Student: A lone phenylalanine stands out among the polar and aliphatic side chains of this helical site. The target is an LTXXQ motif family protein from an unclassified Tenacibaculum, possibly just one domain, and the design is an 80-residue minibinder.

The target sequence: MKNKLLFYLLLFPLVVFSQSFPSPPSAAQINNIASQHHQMMMQQQQMMRMLQRNFVTDQQKLDKANGKKVRIESKIRNLKKELSTTKEDLRSLQNTDVKLDKKQQKKKKKLLKTLAKINDKVAKNTEKLQSISNNIIELEKRIKETSKEIEKESKKTKNSK

The starting design: SSQEMQMLMMIFQLLMQMERRLEEKIARNKAKLKKLNKGDDQAKEEAKAMIKVDTKRLKKLKEERQEVMQRMNEVRRSMS

Predicted complex (target, then binder):
Amino acid sequence: MKNKLLFYLLLFPLVVFSQSFPSPPSAAQINNIASQHHQMMMQQQQMMRMLQRNFVTDQQKLDKANGKKVRIESKIRNLKKELSTTKEDLRSLQNTDVKLDKKQQKKKKKLLKTLAKINDKVAKNTEKLQSISNNIIELEKRIKETSKEIEKESKKTKNSK
Amino acid sequence: SSQEMQMLMMIFQLLMQMERRLEEKIARNKAKLKKLNKGDDQAKEEAKAMIKVDTKRLKKLKEERQEVMQRMNEVRRSMS
């Protein structure tokens, strides 16, 4: 099946810009109406170009934000694995009835310090994840709004008949 | 109307371009996974996650394009 839509798309702008009517004495009224149509078409085209650019720009921003989110989620997951390993090492030191010697006490102190650092990194990266997730929600909302506006703008052509 | 059809065609082409960009990005990440098979679990996990995100976005764009196609069919019928 042939799609003839492209041929109609190419032809119709030429017809709209023609203002050659065999005119009666009210030629000024006909030209004024044609000029108003031209200006409305130009405003609609400018609005559509702006909406399309906003759609593309926000999609590009969403690409970057999704990349950042994926990387931060991966970092948090790895930090939680380190946390689990550090907690297990600490439990192994504390599972004996025997009092810890000086070497074991130093190792325990080092593990507790490591645990505190990992917890701080998890908290900081979780805050970043929340900020990026909120940005993604806002971008997705803006893209949806732009899509609705594009649909509305395309329907204005029907009403301008 | 002929102008409504023209606008719908422009929107259709825009969505097709965005779909192509996502398809290319998915293909690049799939190729990256093949190169990373021997080493970096974190990089593999990130590539897989990005493919999943981009595949969902691609599906949404294809659904929007189908809605535009349906609207174009309605306009085409009303032009007869």

How do they fit together?

Tutor: The binder's first helix lies along the target from Met41 to Asp63, passing that phenylalanine, Phe55. Its second helix covers the target from Gln59 to Asn78. All structures and outcomes here are computed, with effects drawn from comparing modelled interfaces rather than from measurements.

Student: What does glutamate in place of Lys25, in the binder's first helix, do?

Tutor: It is predicted to weaken binding greatly. Lys25 forms a salt bridge with the target's Asp63, and the variant has no reliable pose. Setting one acid against another probably turns attraction into repulsion.

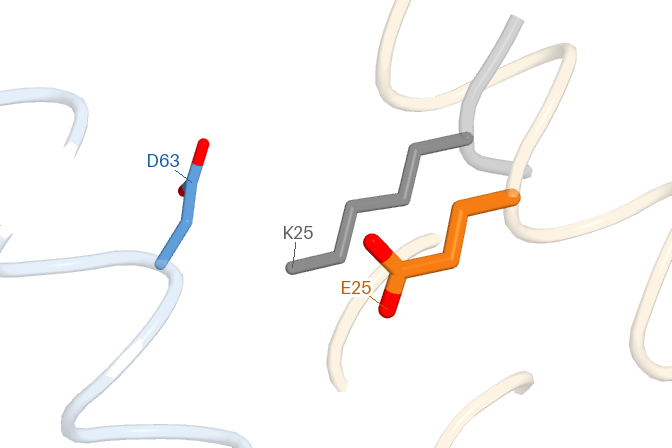
Glutamate in place of Lys25 beside the target's Asp63, with the old side chain gray, the new one orange and target residues blue. Only one of the repeated predictions is pictured each time, with dashes for its possible hydrogen bonds; only those that persist from model to model count as bonds in the text.

Student: And valine in place of Met18 in the first helix, with arginine in place of Glu64 in the second?

Tutor: That variant is a better predicted binder and becomes the parent sequence. Met18 rests on the target's Val56 and Gln59, whereas valine rests on Phe55 and Gln59. Glu64 only grazes the target, but arginine hydrogen bonds to its Ser147 and pairs with its Glu151. Either mutation could be responsible.

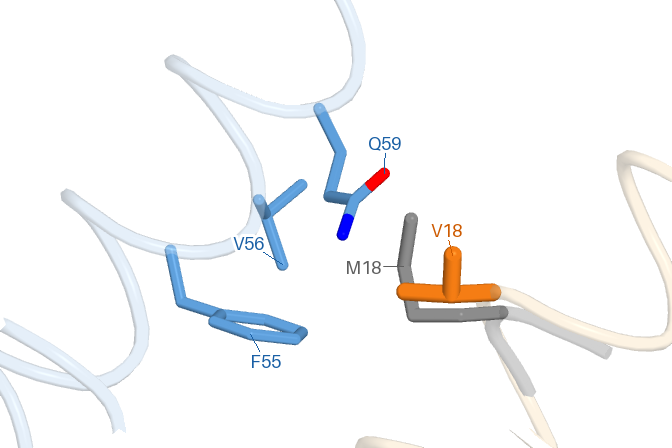
Valine in place of Met18, with the target's Phe55, Val56 and Gln59.

Student: What about leucine in place of Met7, early in the first helix?

Tutor: It is predicted to destabilize the complex. Both side chains lie against the target's Met48 and Ser154, so the contacts don't explain the loss.

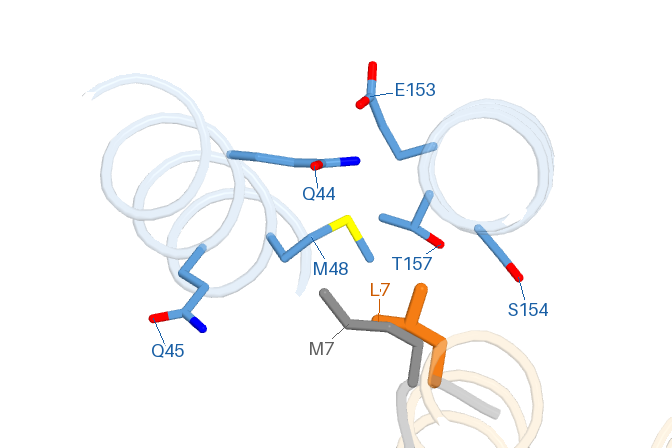
Leucine in place of Met7, with target residues including Gln44, Met48 and Ser154.

Student: How does histidine in place of Met50, in the second helix, fare?

Tutor: It makes a far poorer predicted binder. Methionine lies across the target's Asn66 and Gly67, while the variant finds no dependable placement. Glycine leaves a shallow surface, which may suit a flexible chain better than a rigid, polar ring.

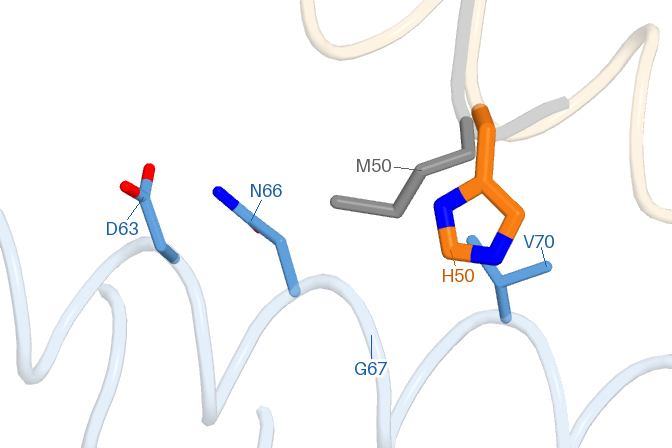
Histidine in place of Met50, with the target's Asp63, Asn66, Gly67 and Val70.

Student: Suppose the first helix has glutamine in place of Glu4, and the second has histidine in place of Arg57.

Tutor: Together they are predicted to weaken binding. Glu4 skims the target's Ser154, and glutamine settles against its Lys158. Histidine keeps arginine's hydrogen bond to the target's Gln59 and its contact with Leu62, but loses the salt bridge to Asp63. The binder also shifts: its Leu14 gains the target's Val56, but its Arg21 leaves Asp63, Val18 leaves Phe55 and Glu46 leaves Val70. The lost charge pairs may matter, though neither mutation is isolated.

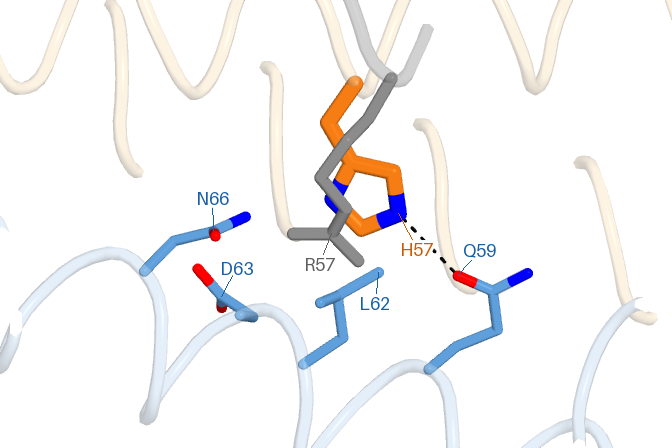
Histidine in place of Arg57, with the target's Gln59, Leu62, Asp63 and Asn66.

Student: What happens with asparagine in place of Gln42, near the start of the second helix?

Tutor: This is predicted to stabilize the complex, and it joins the parent sequence. Both amides hydrogen bond to the target's Asn78, and the binder's Glu45 actually loses its salt bridge to the target's Arg77. The contacts leave the gain unexplained, though a shorter side chain may give up less freedom in making the same bond.

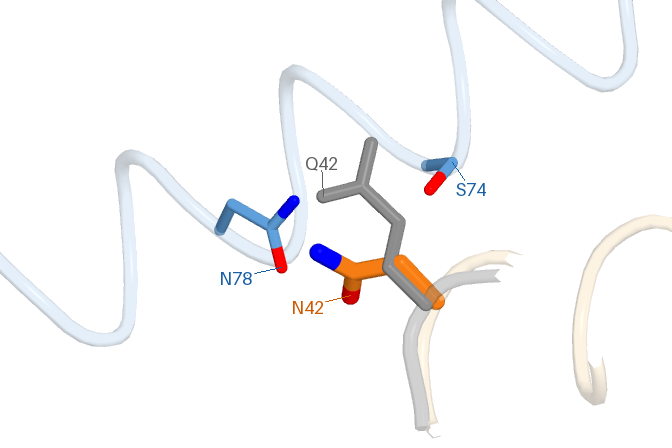
Asparagine in place of Gln42, with the target's Ser74 and Asn78.

Student: And glutamate in place of Gln3 in the first helix, plus phenylalanine in place of Ala49 in the second?

Tutor: Predicted binding is much weaker. In the parent sequence, Gln3 hydrogen bonds to the target's Ser160 and Ala49 sits against its Val70. The variant has no trustworthy pose. A large ring may not fit where a methyl group does, but the new charge could also contribute.

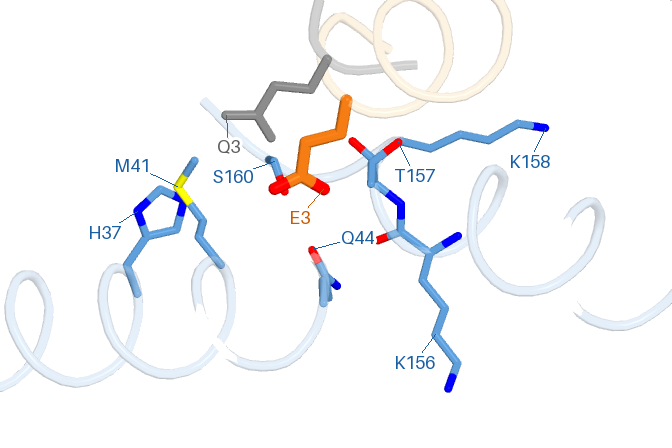
Glutamate in place of Gln3, laid onto the earlier design's pose, with target residues including Met41, Thr157 and Ser160.

Student: How about serine in place of Met10, in the first helix, with glutamine in place of Arg57?

Tutor: The pair is predicted to destabilize the complex severely. Met10 brushes the target's Met48 and Gln52, and serine brushes only Gln52. Glutamine still hydrogen bonds to the target's Gln59, but lacks arginine's backbone bond there, its packing on Leu62 and its salt bridge to Asp63. The binder's Val18 and Met50 also come away from the target's Phe55 and Asn66, respectively. Position 57 looks the likelier cause, though this variant alone cannot settle it.

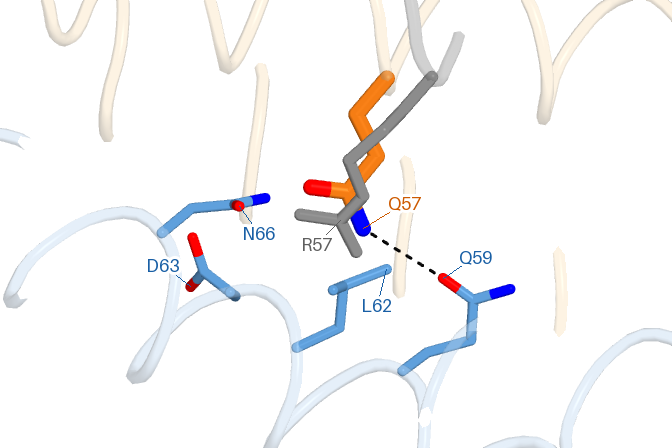
Glutamine in place of Arg57, with the target's Gln59, Leu62, Asp63 and Asn66.

Student: What does leucine in place of Arg71, late in the second helix, do?

Tutor: It gives a poorer predicted binder. Neither side chain touches the target consistently, although the binder's Met50 loses contact with the target's Val70. Any effect is probably indirect.

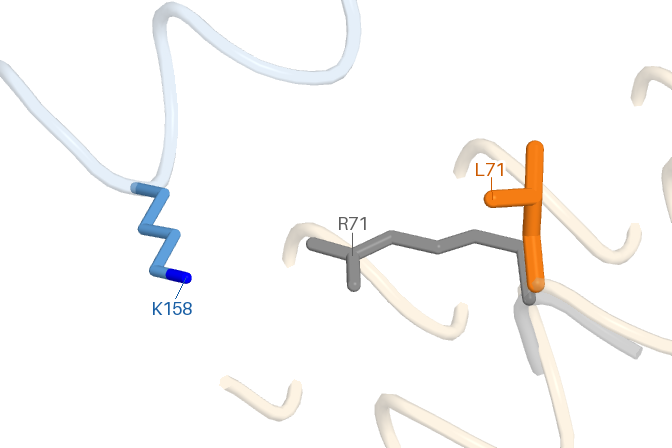
Leucine in place of Arg71, with the target's Lys158.

Student: And aspartate in place of Glu4?

Tutor: That is predicted to weaken binding. Glutamate lies against the target's Lys158. Aspartate keeps that contact, adds a salt bridge to it and hydrogen bonds to the target's Thr157. The contacts would suggest a gain, so the cost may lie elsewhere, perhaps in aspartate's lower helix propensity.

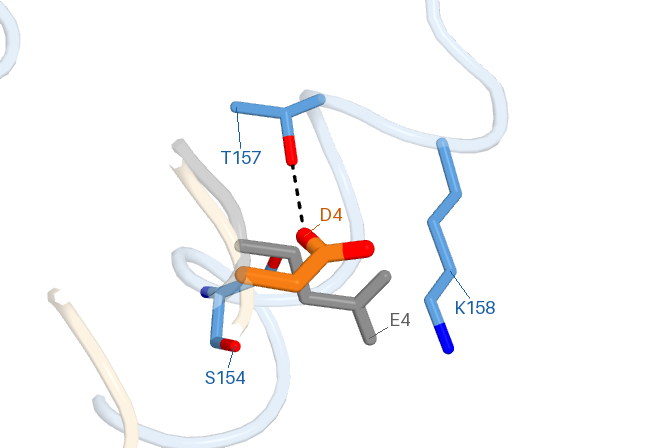
Aspartate in place of Glu4, with the target's Ser154, Thr157 and Lys158.

Student: What if the second helix has leucine in place of both Glu46 and Ala49?

Tutor: The result is a much poorer predicted binder, with no convincing pose. Both original residues touch the target's Val70, and Glu46 also packs against and hydrogen bonds to its Ser74. Leucine cannot make that bond and may crowd position 49, but the two effects cannot be separated.

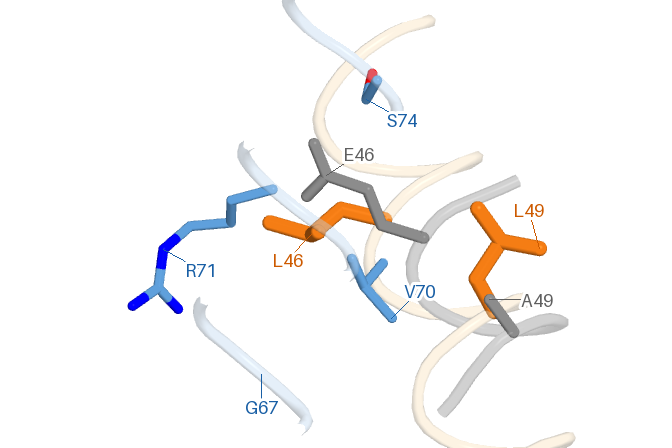
Leucine in place of Glu46 and Ala49, with the target's Gly67, Val70, Arg71 and Ser74.

Student: What about serine in place of Met10 by itself?

Tutor: It is predicted to strengthen binding, and the parent sequence takes it on. Where methionine hardly meets the target, serine now hydrogen bonds to its Gln52. The binder's Ile11 also packs against the target's Met48, and Lys25 against Asp63, suggesting a closer fit. This points to glutamine at 57 as the trouble in the earlier pair.

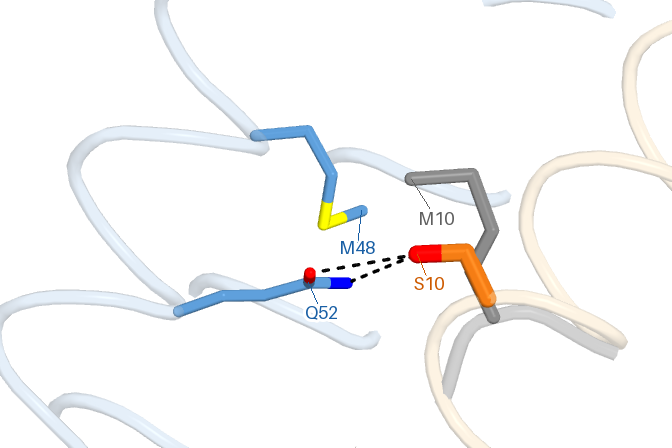
Serine in place of Met10, with the target's Met48 and Gln52.

Student: How does histidine in place of Met50 fare in this parent sequence?

Tutor: Again it is predicted to destabilize the complex greatly. Methionine spans the target's Asn66, Gly67 and Val70, while histidine reaches only Val70. The binder's Arg64 gains a hydrogen bond to the target's Ser147, but Lys25 no longer packs on Asp63. The ring seems unable to cover methionine's patch.

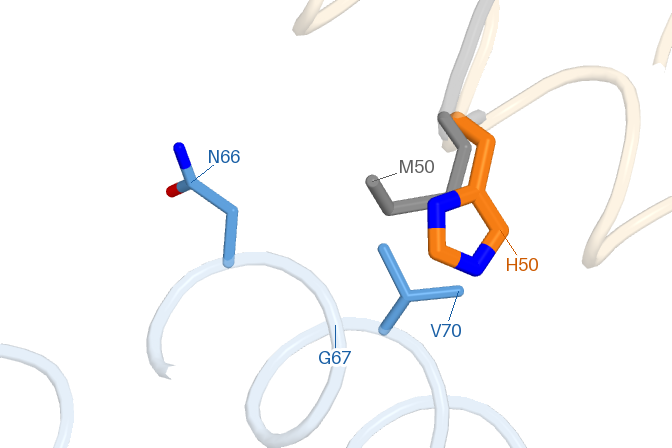
Histidine in place of Met50, with the target's Asn66, Gly67 and Val70.

Student: And aspartate in place of Leu15, midway along the first helix?

Tutor: Predicted binding weakens sharply. Leucine presses against the target's Phe55, which aspartate scarcely reaches. A short, charged group is probably a poor partner for that nonpolar ring, and new hydrogen bonds from the binder's Asn42 and Arg64 do not make up the loss.

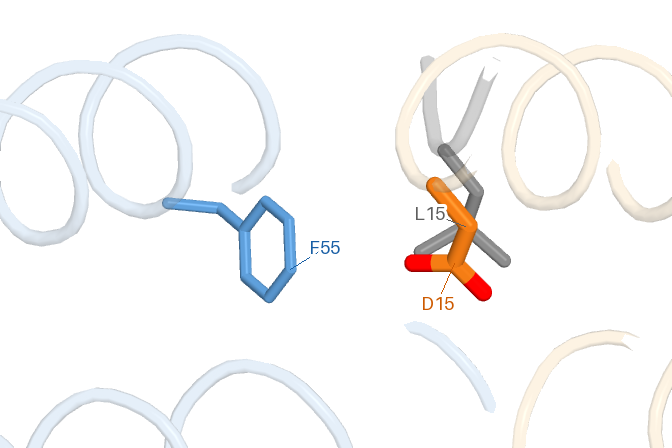
Aspartate in place of Leu15, with the target's Phe55.

Student: What does tryptophan in place of Arg57 do?

Tutor: It yields a poorer predicted binder. Tryptophan keeps a hydrogen bond to the target's Gln59 and packs broadly on Gln59, Leu62, Glu140 and Ile143. However, the backbone bond to Gln59 and the salt bridge to Asp63 disappear, and the binder's Ile11 leaves the target's Met48. Every replacement at 57 loses that salt bridge, which suggests charge matters more here than added surface.

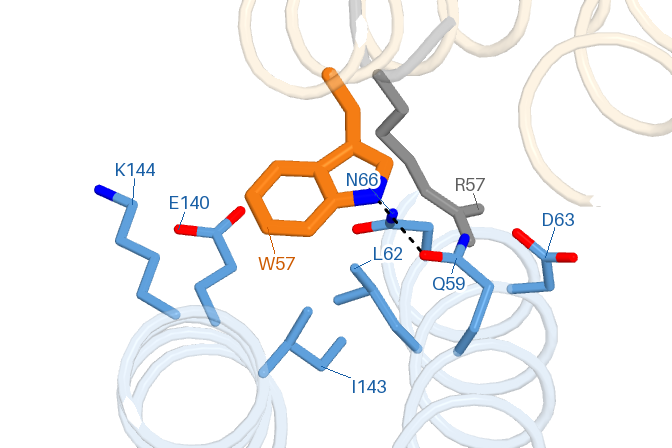
Tryptophan in place of Arg57, with target residues including Gln59, Leu62, Asp63, Glu140 and Ile143.

Student: How about histidine in place of Gln3, together with leucine in place of Met7?

Tutor: Predicted binding is about the same, so the parent sequence stays. Gln3 touches the target's Met41 and Thr157, whereas histidine touches Met41 and Gln45 and hydrogen bonds to Gln44. Leucine keeps methionine's contacts with the target's Gln44 and Met48 but loses Ser154 and Thr157. Histidine may offset leucine's earlier cost, though the parent sequence has changed since then.

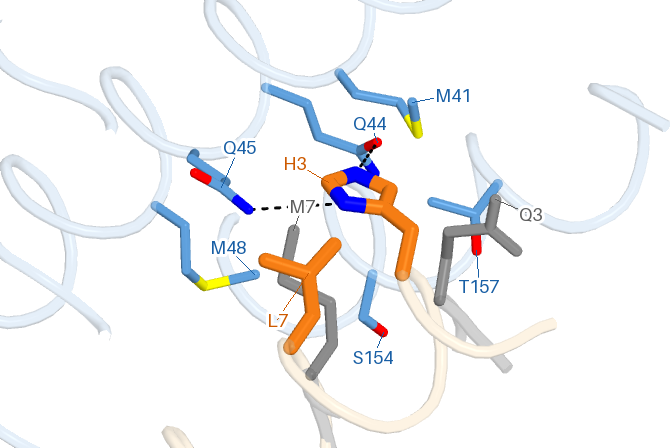
Leucine in place of Met7 and histidine in place of Gln3, with target residues including Met41, Gln44, Met48 and Thr157.

Student: And methionine in place of Gln6 with threonine in place of Leu14, both in the first helix?

Tutor: They leave the predicted stability of the complex essentially unchanged, and are not kept. Gln6 has no lasting contact, and methionine just grazes the target's Gln45. Leu14 packs on the target's Gln52 and Phe55, while threonine gives up Phe55 and adds a hydrogen bond to Gln52, perhaps an even trade.

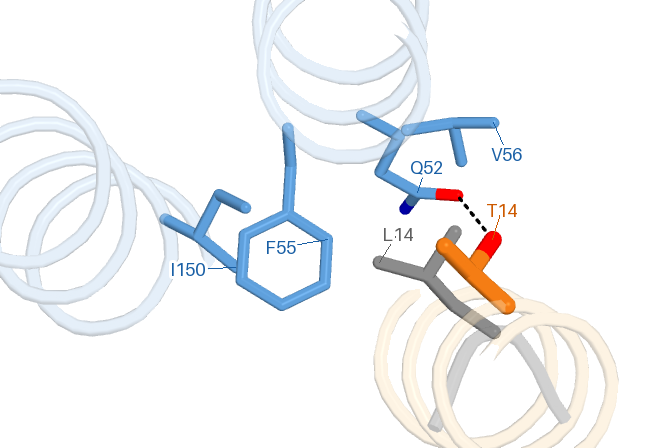
Threonine in place of Leu14, with the target's Gln52, Phe55, Val56 and Ile150.

Student: Which design comes out best overall?

Tutor: The one with serine in place of Met10, valine in place of Met18, asparagine in place of Gln42 and arginine in place of Glu64. It is a far better predicted binder than the start, with a confidently modelled interface, although Arg64's early contacts are not a steady part of it.

Its sequence: SSQEMQMLMSIFQLLMQVERRLEEKIARNKAKLKKLNKGDDNAKEEAKAMIKVDTKRLKKLKERRQEVMQRMNEVRRSMS

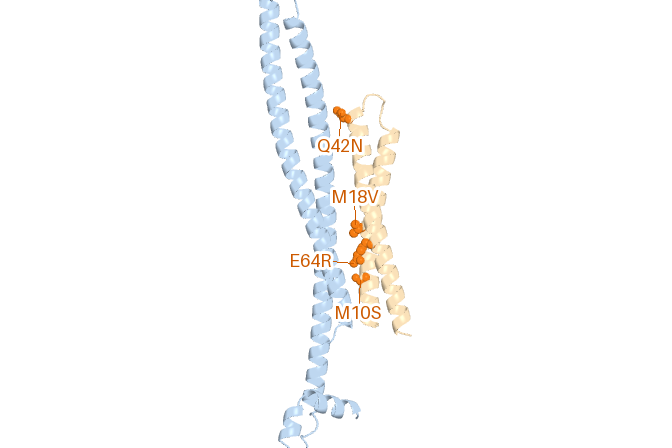
The whole final complex, with the target pale blue, the binder pale orange and the side chains that differ from the start as orange spheres.

Student: So what does this target want from a binder?

Tutor: The predictions favor positive side chains around the target's Asp63, supplied by the binder's Lys25 and Arg57, with the arginine also bonding to the target's Gln59. They favor nonpolar cover for the target's Phe55, notably from Leu15, with Val18 alongside and some apparent latitude at 14. Flexible methionines suit binder positions 7 and 50, over the target's Met48 and its Asn66 to Val70 patch. Short polar groups suit 10 and 42, bonding to the target's Gln52 and Asn78. Ala49 and Glu46 are best kept beside the target's Val70 and Ser74, though that evidence comes only from paired mutations.

They disfavor acids at binder positions 15 and 25, histidine at 50, an uncharged residue at 57, aspartate at 4, leucine at 71 and probably bulk at 49. Extra contacts alone do not ensure a better predicted binder.